# A nanobody against TniQ from Bacillales

Target, the TniQ protein from Bacillales: MANIFEIRKKLEAFIELLASNRVDRFYPSALAKHLGISSSEAFNYLLERTGTGDQLILKWELRCPHCYRTINITNEIELDEEFQCNCGEEFDLRSSDFFPAFQINPSYKEFLKDEIKKKSNLSLRTLQMI

Starting nanobody, numbered sequentially along the chain: QVQLVESGGGLVQAGGTLKLSCAASGSVSNIVGQAWYRQAPGKQRELVASISLGGNTKYADSVKGRFTISKDNAENTLYLRMNSLKPEDTAVYYCKALQYRGSLVPDYWGQGTQVTVSS

This is the structural model for those sequences.
Amino acid sequence: MANIFEIRKKLEAFIELLASNRVDRFYPSALAKHLGISSSEAFNYLLERTGTGDQLILKWELRCPHCYRTINITNEIELDEEFQCNCGEEFDLRSSDFFPAFQINPSYKEFLKDEIKKKSNLSLRTLQMI
Amino acid sequence: QVQLVESGGGLVQAGGTLKLSCAASGSVSNIVGQAWYRQAPGKQRELVASISLGGNTKYADSVKGRFTISKDNAENTLYLRMNSLKPEDTAVYYCKALQYRGSLVPDYWGQGTQVTVSS
């Protein structure tokens, strides 16, 4: 059995890597591929990082069942409402039209930028002292 | 597969209270939304209340202020507390769950529980 603490450590590193490389949003399948686990397992681990002020924000991508483009991004799955796509088609929202994605919290991205800047400034100060 | 079993229905006088339960079993991980629907004889099934993964709730106008949806994640059970019941609330009540299954979000339905409100 995989050690859950090792998985969570790898998860933390994965999120930090993506945040540092200008990734804004990613799917559970990306983590699943990285760790060699199912997308359902990846989703469950990613949810652990979605609390208020945490690293990730769960989003739902609404995709048009006719043209397959993402036409809206919401915080919630919305059902039983009529929607009109820019492709010209109308349809009632169904759960099958929603796909989960994890947005990297912009505040976390700014935190990482500041941490990198602090390390660079400390390095410069150290060099100046010698 | 998720199996849903509703309970707690019955006969109650107008103004009364009932609490419905929906027990989920089977593969219950990654439930991302839950709802109660109802269907009166000869009418279409209608949404009564929903609760999102994050705990945000929505209610049909006809039940707002009288009904409360809640969930117990440790027991995998969805609840509907129904106060101030009216004869118009008479229906079969169905539980629905949405589950993330890797690339799809299928829905699952219970078989329903009868609620009858007498005047």
């Amino acid at each position: 059995m995989a050690n859950i603490f090792e998985i969570r450590k790898k998860l933390e590193a994965f999120i930090e890597l993506l945040a540092s490389n200008r990734v804004d949003r990613f799917y559970p399948s990306a983590l699943a591929k990285h760790l060699g686990i199912s997308s359902s397992e990846a989703f469950n681990y990613l949810l652990e990082r979605t609390g208020t002020g945490d690293q990730l924000i769960l989003k739902w991508e609404l995709r048009c069942p006719h043209c397959y483009r993402t036409i809206n991004i919401t915080n919630e799955i919305e059902l039983d409402e009529e929607f009109q796509c820019n492709c010209g088609e109308e349809f009632d929202l169904r759960s099958s039209d929603f796909f989960p994605a994890f947005q990297i919290n912009p505040s976390y991205k700014e935190f990482l930028k500041d941490e990198i800047k602090k390390k660079s400034n400390l390095s410069l100060r150290t060099l100046q002292m010698i | 597969q998720v199996q849903l079993v509703e309970s707690g229905g019955g006969l109650v006088q107008a103004g009364g209270t009932l609490k419905l339960s929906c027990a989920a079993s089977g593969s219950v991980s990654n439930i991302v939304g839950q709802a109660w629907y109802r269907q009166a004889p000869g009418k279409q099934r209608e949404l009564v209340a929903s609760i999102s993964l994050g705990g945000n709730t929505k209610y049909a106008d006809s039940v707002k202020g009288r009904f409360t949806i809640s969930k117990d994640n440790a027991e995998n059970t969805l609840y509907l507390r129904m106060n101030s019941l009216k004869p118009e609330d008479t229906a079969v009540y169905y539980c629905k769950a949405l589950q993330y299954r890797g690339s799809l979000v299928p829905d699952y339905w219970g078989q329903g529980t009868q609620v009858t409100v007498s005047s």

All structures and binding effects described here were computed, and none was tested by experiment.

## The CDR loops around target Ser40, Phe43 and Glu76

The first variant put proline in place of the binder's Asn30, phenylalanine in place of Tyr100 and glutamate in place of Arg101, and was predicted to bind about as well as the start, which remained the parent sequence. In CDR1, Pro30 traded a hydrogen bond to the target's Ser40 backbone for packing against Ser40 and Asn44. In CDR3, Phe100 kept the tyrosine's contacts with target Pro28, Ser40, Phe43 and Pro100, adding Ser39 and a backbone hydrogen bond to Ser40. Position 101 only grazed the target with either charge.

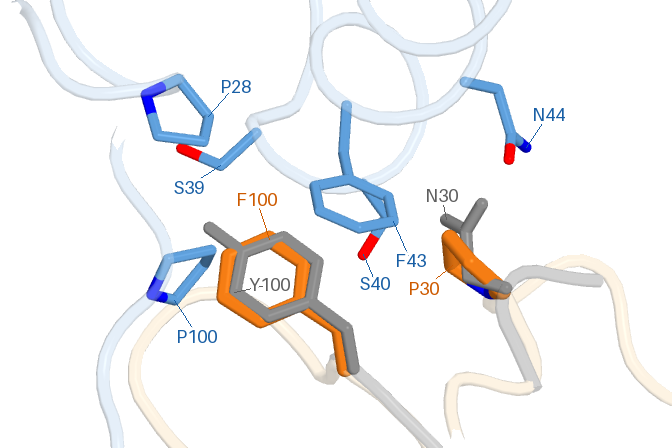
Phenylalanine in place of Tyr100 and proline in place of Asn30, with old side chains gray, new ones orange, and target residues including Ser40 and Phe43 blue. Only one of the repeated predictions is pictured each time, with dashes for its possible hydrogen bonds; only those that persist from model to model count as bonds in the text.

Arginine in place of Asn30, with phenylalanine in place of Tyr100, appeared detrimental to predicted binding. Arg30 gave up the same hydrogen bond as proline had, while Phe100 kept the ring's contacts. Since phenylalanine was common to both variants, the long, charged arginine was the likelier cause.

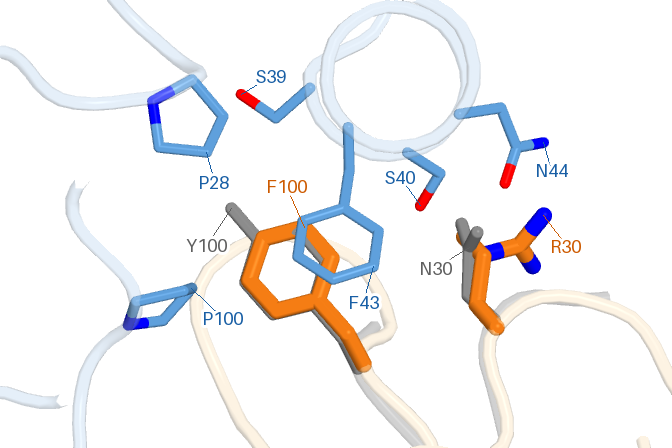
Phenylalanine in place of Tyr100 and arginine in place of Asn30, near target Ser40, Phe43 and Asn44.

Engineered into the parent sequence, arginine in place of Ser52, isoleucine in place of Lys58 and threonine in place of Val105 greatly loosened modelled binding. In CDR2, Arg52 replaced a hydrogen bond to target Glu76 with a salt bridge and bonded to the Ile77 backbone, while position 58 stayed marginal. Thr105 kept valine's contacts with target Ser95, although the binder's Leu98 lost its packing there. These contacts did not explain so large a drop.

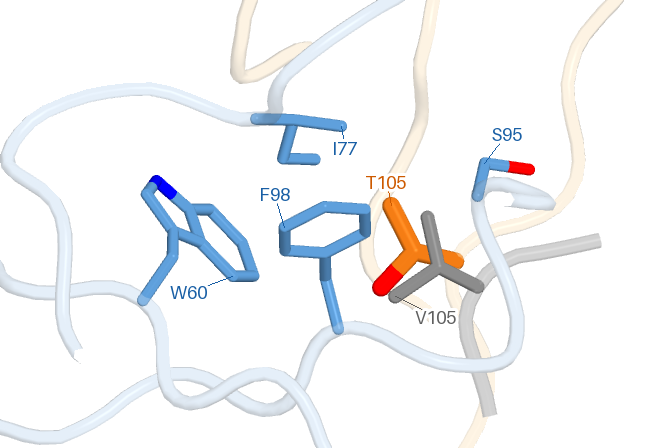
Threonine in place of Val105, with target Trp60, Ile77, Ser95 and Phe98.

Asparagine in place of Lys58 and alanine in place of Gly102 were predicted to make the binder far less potent. No reliable binding pose emerged. Lys58 had only brushed target Glu78 and Glu81, whereas the Gly102 backbone had hydrogen-bonded to target Ser40, possibly in a conformation that suited only glycine.

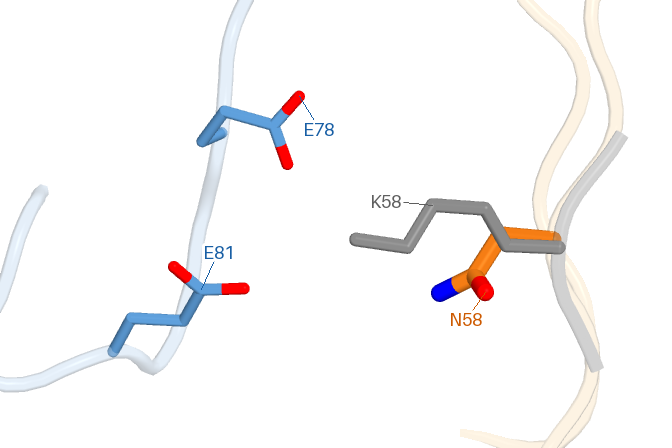
Asparagine in place of Lys58, laid onto the parent's pose near target Glu78 and Glu81.

Phenylalanine in place of Asn30, glutamate in place of Ser103 and isoleucine in place of Val105 appeared strongly detrimental to computed binding. Phe30 lay against target Phe43 and Asn44 but could not supply asparagine's hydrogen bond, and Glu103 found no lasting partner. Ile105 lost both the packing and the backbone hydrogen bond at target Ser95, perhaps because it was too bulky.

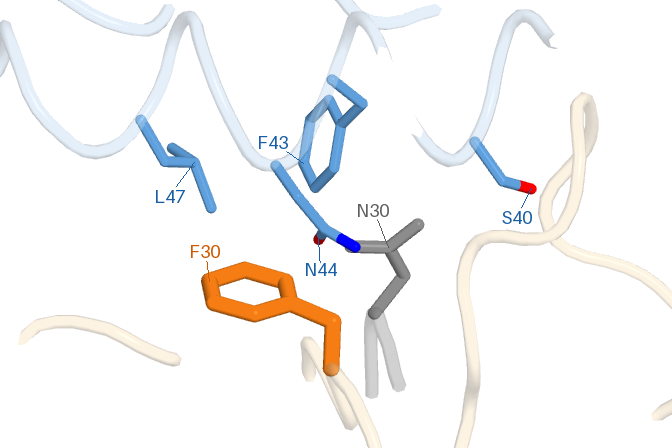
Phenylalanine in place of Asn30, beside target Ser40, Phe43, Asn44 and Leu47.

## CDR3 between target Ser39 and Ser95

Introduced together, lysine in place of Arg101 and alanine in place of Val105 tightened predicted binding, and this variant became the parent sequence. Lys101 stayed peripheral, and Ala105 gave up valine's contacts with target Ser95. However, the binder's Leu104 now settled against target Trp60 and Ser95, and its Asn30 gained a hydrogen bond to target Ser40. A repacked loop may have outweighed the loss, though neither mutation was tested alone.

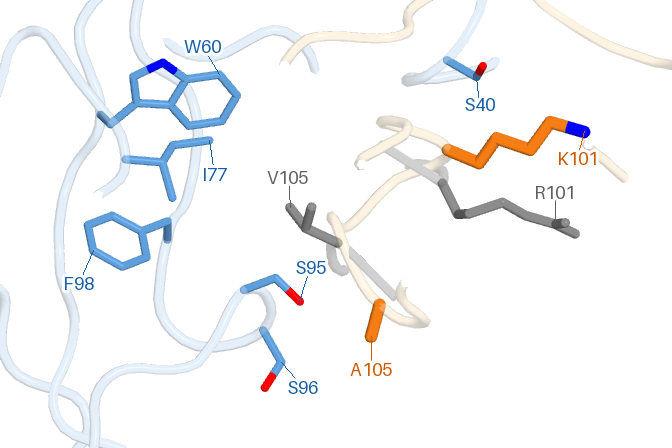
Alanine in place of Val105 and lysine in place of Arg101, with target Ser40, Trp60, Ser95 and Ser96.

Phenylalanine in place of Tyr100, aspartate in place of Ser103 and valine in place of Ala105 were predicted to make the binder more potent. All three were carried into the new parent sequence alongside Lys101. Phe100 reached target Pro28 and Ser39 as well as Ser40, Phe43 and Pro100. Asp103 hydrogen-bonded to target Ser39, a natural pairing of carboxylate and hydroxyl, where serine had made no stable contact. The restored Val105 regained its backbone bond to target Ser95 and packed against Trp60, while the binder's Leu104 shifted to target Phe99. The gain could not be assigned to any one mutation.

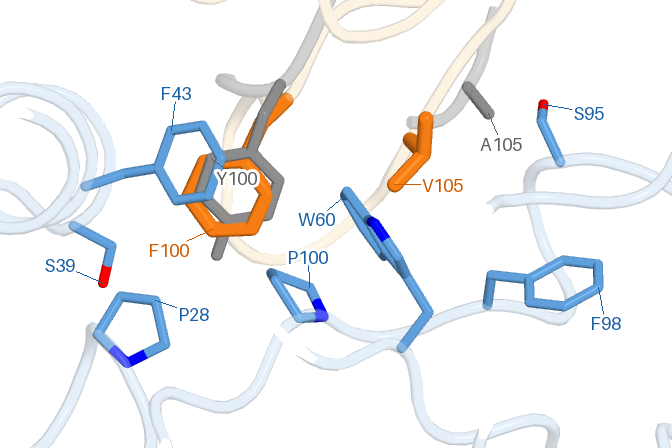
Phenylalanine in place of Tyr100 and valine in place of Ala105, with target Pro28, Ser39, Phe43, Trp60 and Ser95.

## CDR1, CDR2 and the flanks of CDR3

Built into this parent, tyrosine in place of Ser52, phenylalanine in place of Leu104 and threonine in place of Asp107 sharply weakened modelled binding. The nanobody could not be placed with confidence. Ser52 had hydrogen-bonded to target Glu76 and Leu104 had rested on target Phe99, so larger rings may have crowded either site.

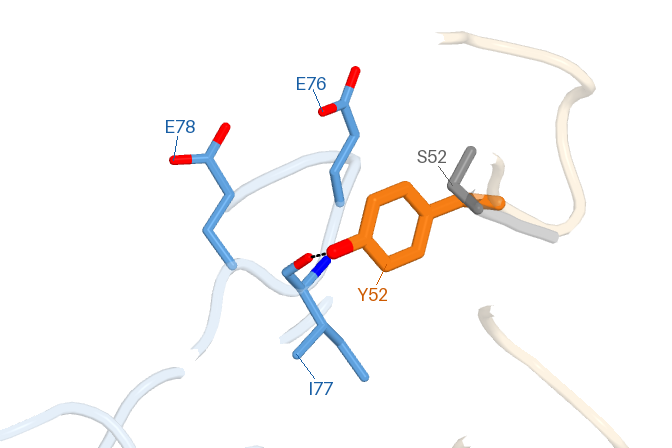
Tyrosine in place of Ser52, beside target Glu76, Ile77 and Glu78.

Tyrosine in place of both Asn30 and Asp103 left the binder far less potent in the prediction, with no trustworthy pose. Both short polar residues had made hydrogen bonds, to target Ser40 and Ser39 respectively, and a tyrosine hydroxyl probably lay too far out to substitute.

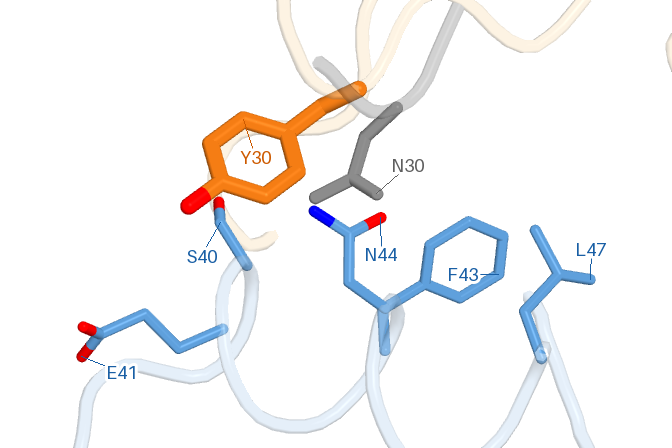
Tyrosine in place of Asn30, near target Ser40, Phe43 and Asn44.

Serine in place of Asn30, glutamate in place of Lys101 and valine in place of Pro106 appeared inconsequential for predicted binding, and the parent was kept. Ser30 stayed against target Phe43 and hydrogen-bonded to Asn44 instead of Ser40. The binder's Val105 lost its backbone bond to target Ser95, but its Asp107 gained a hydrogen bond there. These exchanges plausibly cancelled, and charge reversal at position 101 was again tolerated.

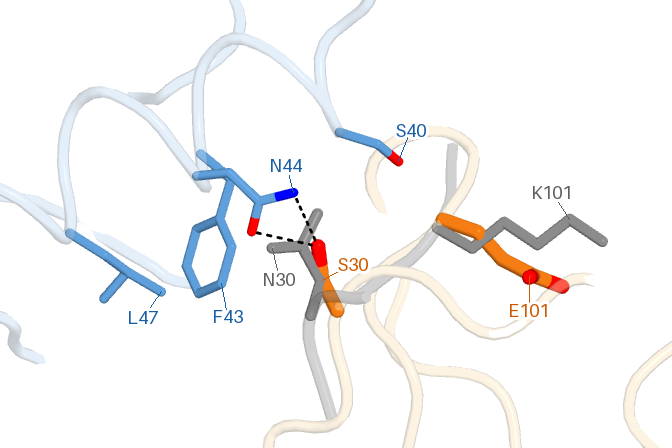
Serine in place of Asn30 and glutamate in place of Lys101, with target Ser40, Phe43 and Asn44.

Engineered into the parent, tyrosine in place of both Asn30 and Lys96, with isoleucine in place of Phe100, greatly loosened computed binding. The pose was uncertain. Lys96 had hardly reached target Leu79, so the likelier costs were bulk at position 30 and loss of the flat, broadly packed ring at 100.

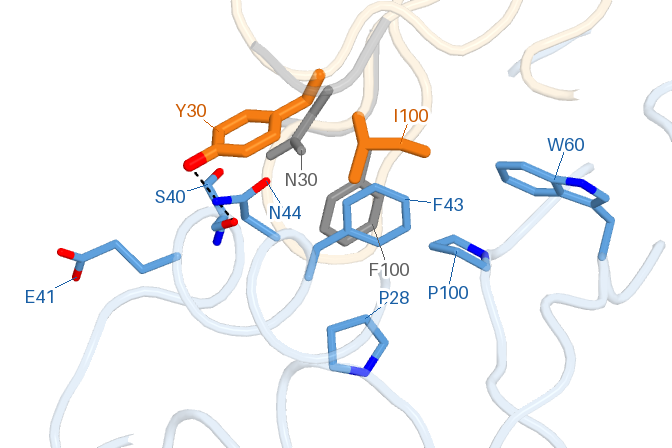
Isoleucine in place of Phe100 and tyrosine in place of Asn30, with target Pro28, Ser40, Phe43 and Pro100.

Phenylalanine in place of Ser29, asparagine in place of Lys58 and aspartate in place of Gly102 were predicted to render the binder much less potent. No dependable complex emerged. Ser29 had no regular partner, but in this parent Lys58 formed a salt bridge with target Glu81, which neutral asparagine could not maintain. Replacing glycine may also have strained CDR3.

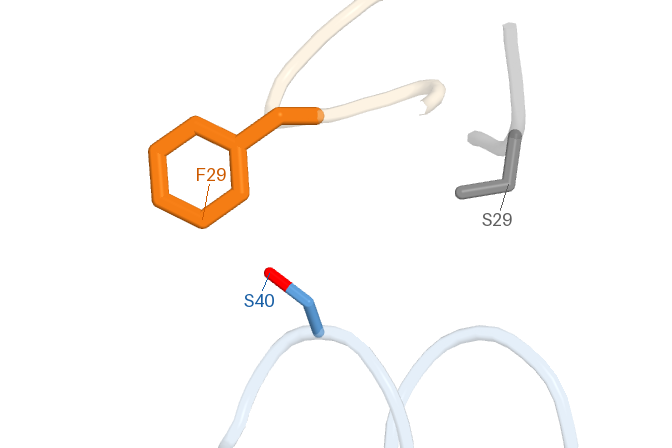
Phenylalanine in place of Ser29, laid onto the parent's pose near target Ser40.

Tyrosine in place of Asn56 and histidine in place of Asp103 appeared highly detrimental to modelled binding. Tyr56 still touched target Glu76 but lost the hydrogen bond, and His103 let go of target Ser39. The binder's Phe100, Leu104 and Val105 each lost an interaction too, suggesting a disturbance along CDR3 that new packing by Leu104 did not offset.

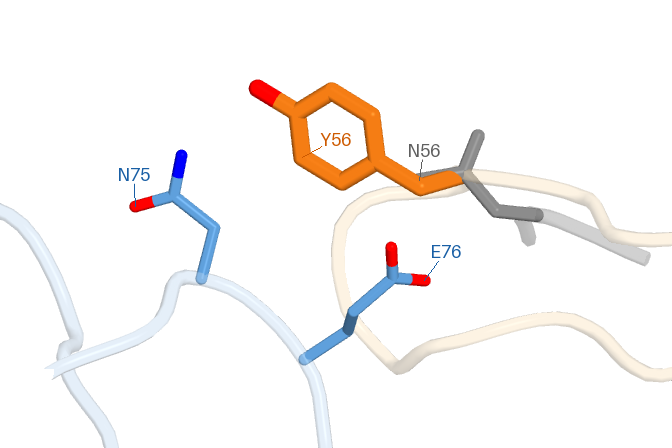
Tyrosine in place of Asn56, beside target Asn75 and Glu76.

## CDR3 on the target's nonpolar surface

Added to the parent, threonine in place of Gly102, phenylalanine in place of Leu104 and asparagine in place of Asp107 severely weakened predicted binding, leaving no credible pose. Gly102 and Asp107 had only skimmed the target, so altered loop shape or crowding at target Phe99 seemed the more plausible causes.

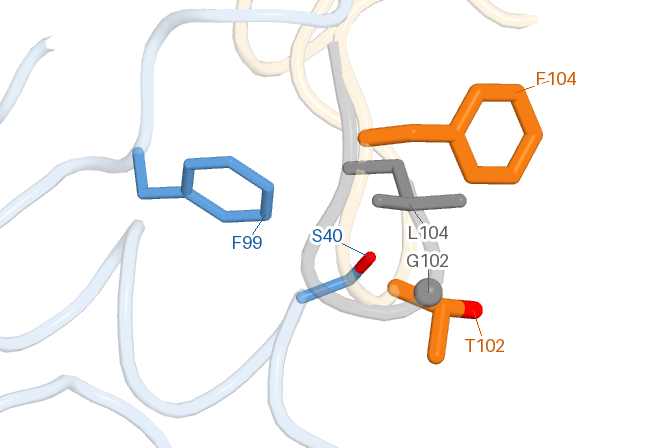
Threonine in place of Gly102 and phenylalanine in place of Leu104, with target Ser40 and Phe99.

Alanine in place of Ser52, methionine in place of Leu53 and lysine in place of Phe100 gave a binder computed to be far less potent. Its placement was unresolved. Alanine lacked a hydroxyl for target Glu76, and lysine would have brought a charge to the nonpolar rings of target Pro28, Phe43 and Pro100, probably a poor match.

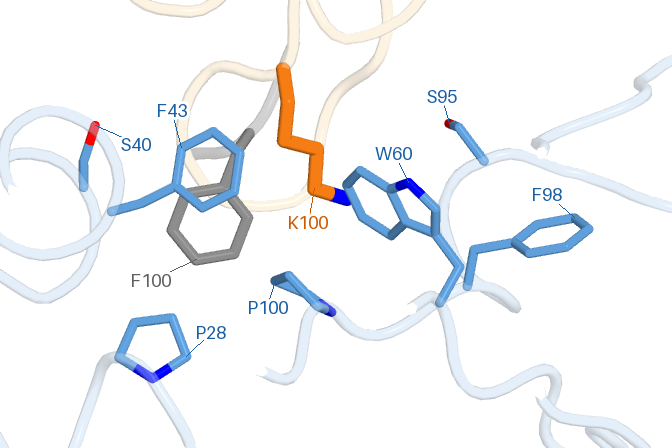
Lysine in place of Phe100, among target Pro28, Phe43, Trp60 and Pro100.

Isoleucine in place of Leu53, asparagine in place of Lys96 and phenylalanine in place of Leu98 appeared detrimental to predicted binding. Ile53 packed against target Leu47, but Asn96 made no lasting contact, and Phe98 lost target Ile77 while keeping Leu79 and Ser95. The binder's Lys58 also lost its salt bridge, and together these losses may have outweighed the new packing.

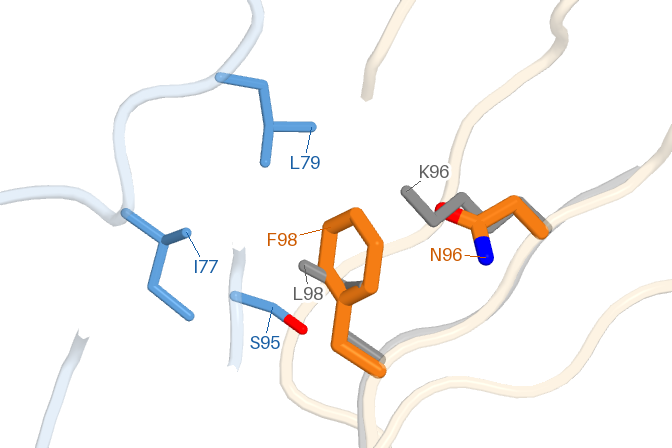
Phenylalanine in place of Leu98 and asparagine in place of Lys96, with target Ile77, Leu79 and Ser95.

Engineered into the parent, glutamine in place of both Leu98 and Val105 greatly loosened modelled binding. Gln98 lost target Ile77 and Leu79, while Gln105 left target Trp60 and Ser95 for a hydrogen bond to the Phe98 backbone. The binder's Asp103 and Leu104 lost their partners as well. New polar bonds apparently could not replace the hydrophobic packing.

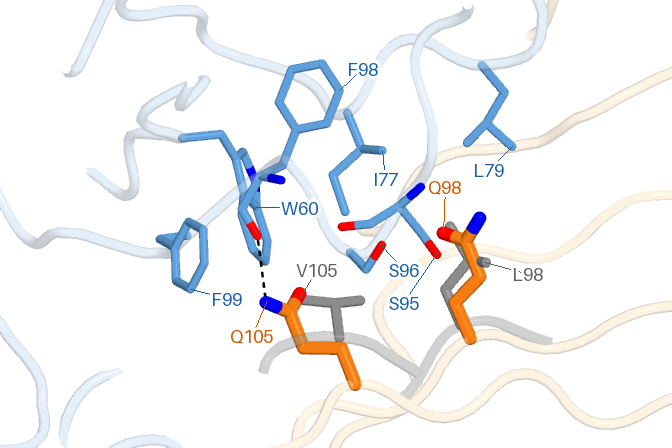
Glutamine in place of Val105 and Leu98, with target Trp60, Ile77, Leu79, Ser95 and Phe98.

Lysine in place of Phe100 and threonine in place of Val105 were predicted to make the binder far less potent, with no convincing pose. Both put polar groups where hydrocarbon had met the target's Phe43 and Trp60, and burying them would probably have been costly.

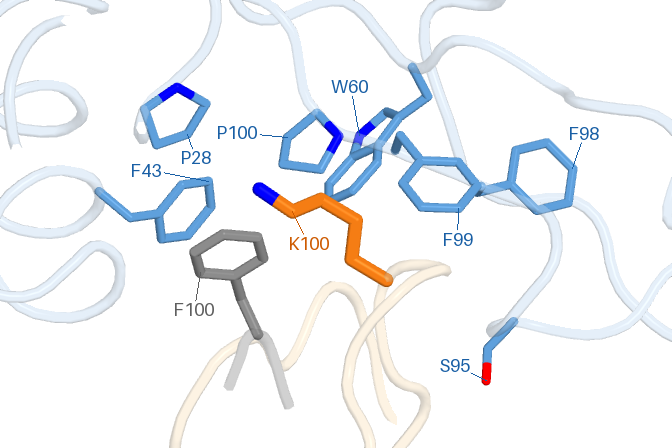
Lysine in place of Phe100, laid onto the parent's pose among target Pro28, Phe43, Trp60 and Pro100.

## The whole interface

The best design overall was the seventh variant: QVQLVESGGGLVQAGGTLKLSCAASGSVSNIVGQAWYRQAPGKQRELVASISLGGNTKYADSVKGRFTISKDNAENTLYLRMNSLKPEDTAVYYCKALQFKGDLVPDYWGQGTQVTVSS

It differed from the start by phenylalanine in place of Tyr100, lysine in place of Arg101 and aspartate in place of Ser103. It was predicted to bind better, through a confidently modelled interface.

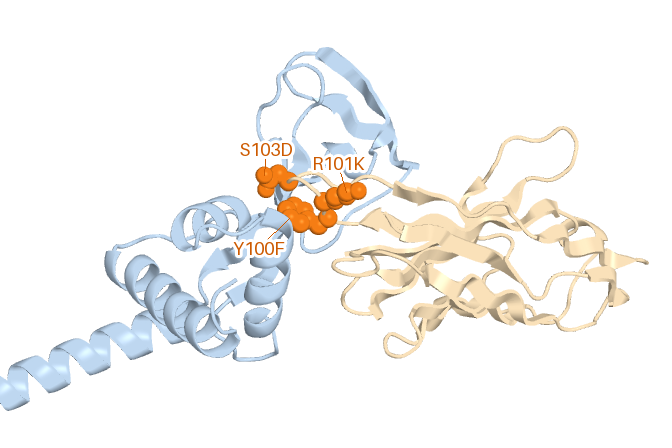
The final complex, with the target pale blue, the binder pale orange and side chains that differ from the start as orange spheres.

The predictions favored a binder with a nonpolar CDR3 core: an aromatic ring at 100 against target Pro28, Phe43 and Pro100, leucine at 98 against target Ile77 and Leu79, leucine at 104 by target Phe99, and valine or alanine at 105. Around that core they favored polar partners, with Asn30 bonding to target Ser40, Asp103 to target Ser39, Ser52 and Asn56 to target Glu76, framework Tyr37 to target Asp80, and Lys58 pairing with target Glu81. Binder position 30 also tolerated serine or proline, and 101 took either charge.

The predictions disfavored variants with bulky residues at binder positions 30, 52 or 56, a nonaromatic residue at 100, polar side chains at 98 or 105, or a replacement for Gly102. Because the mutations always came in groups, these preferences remained inferences from the combinations tried.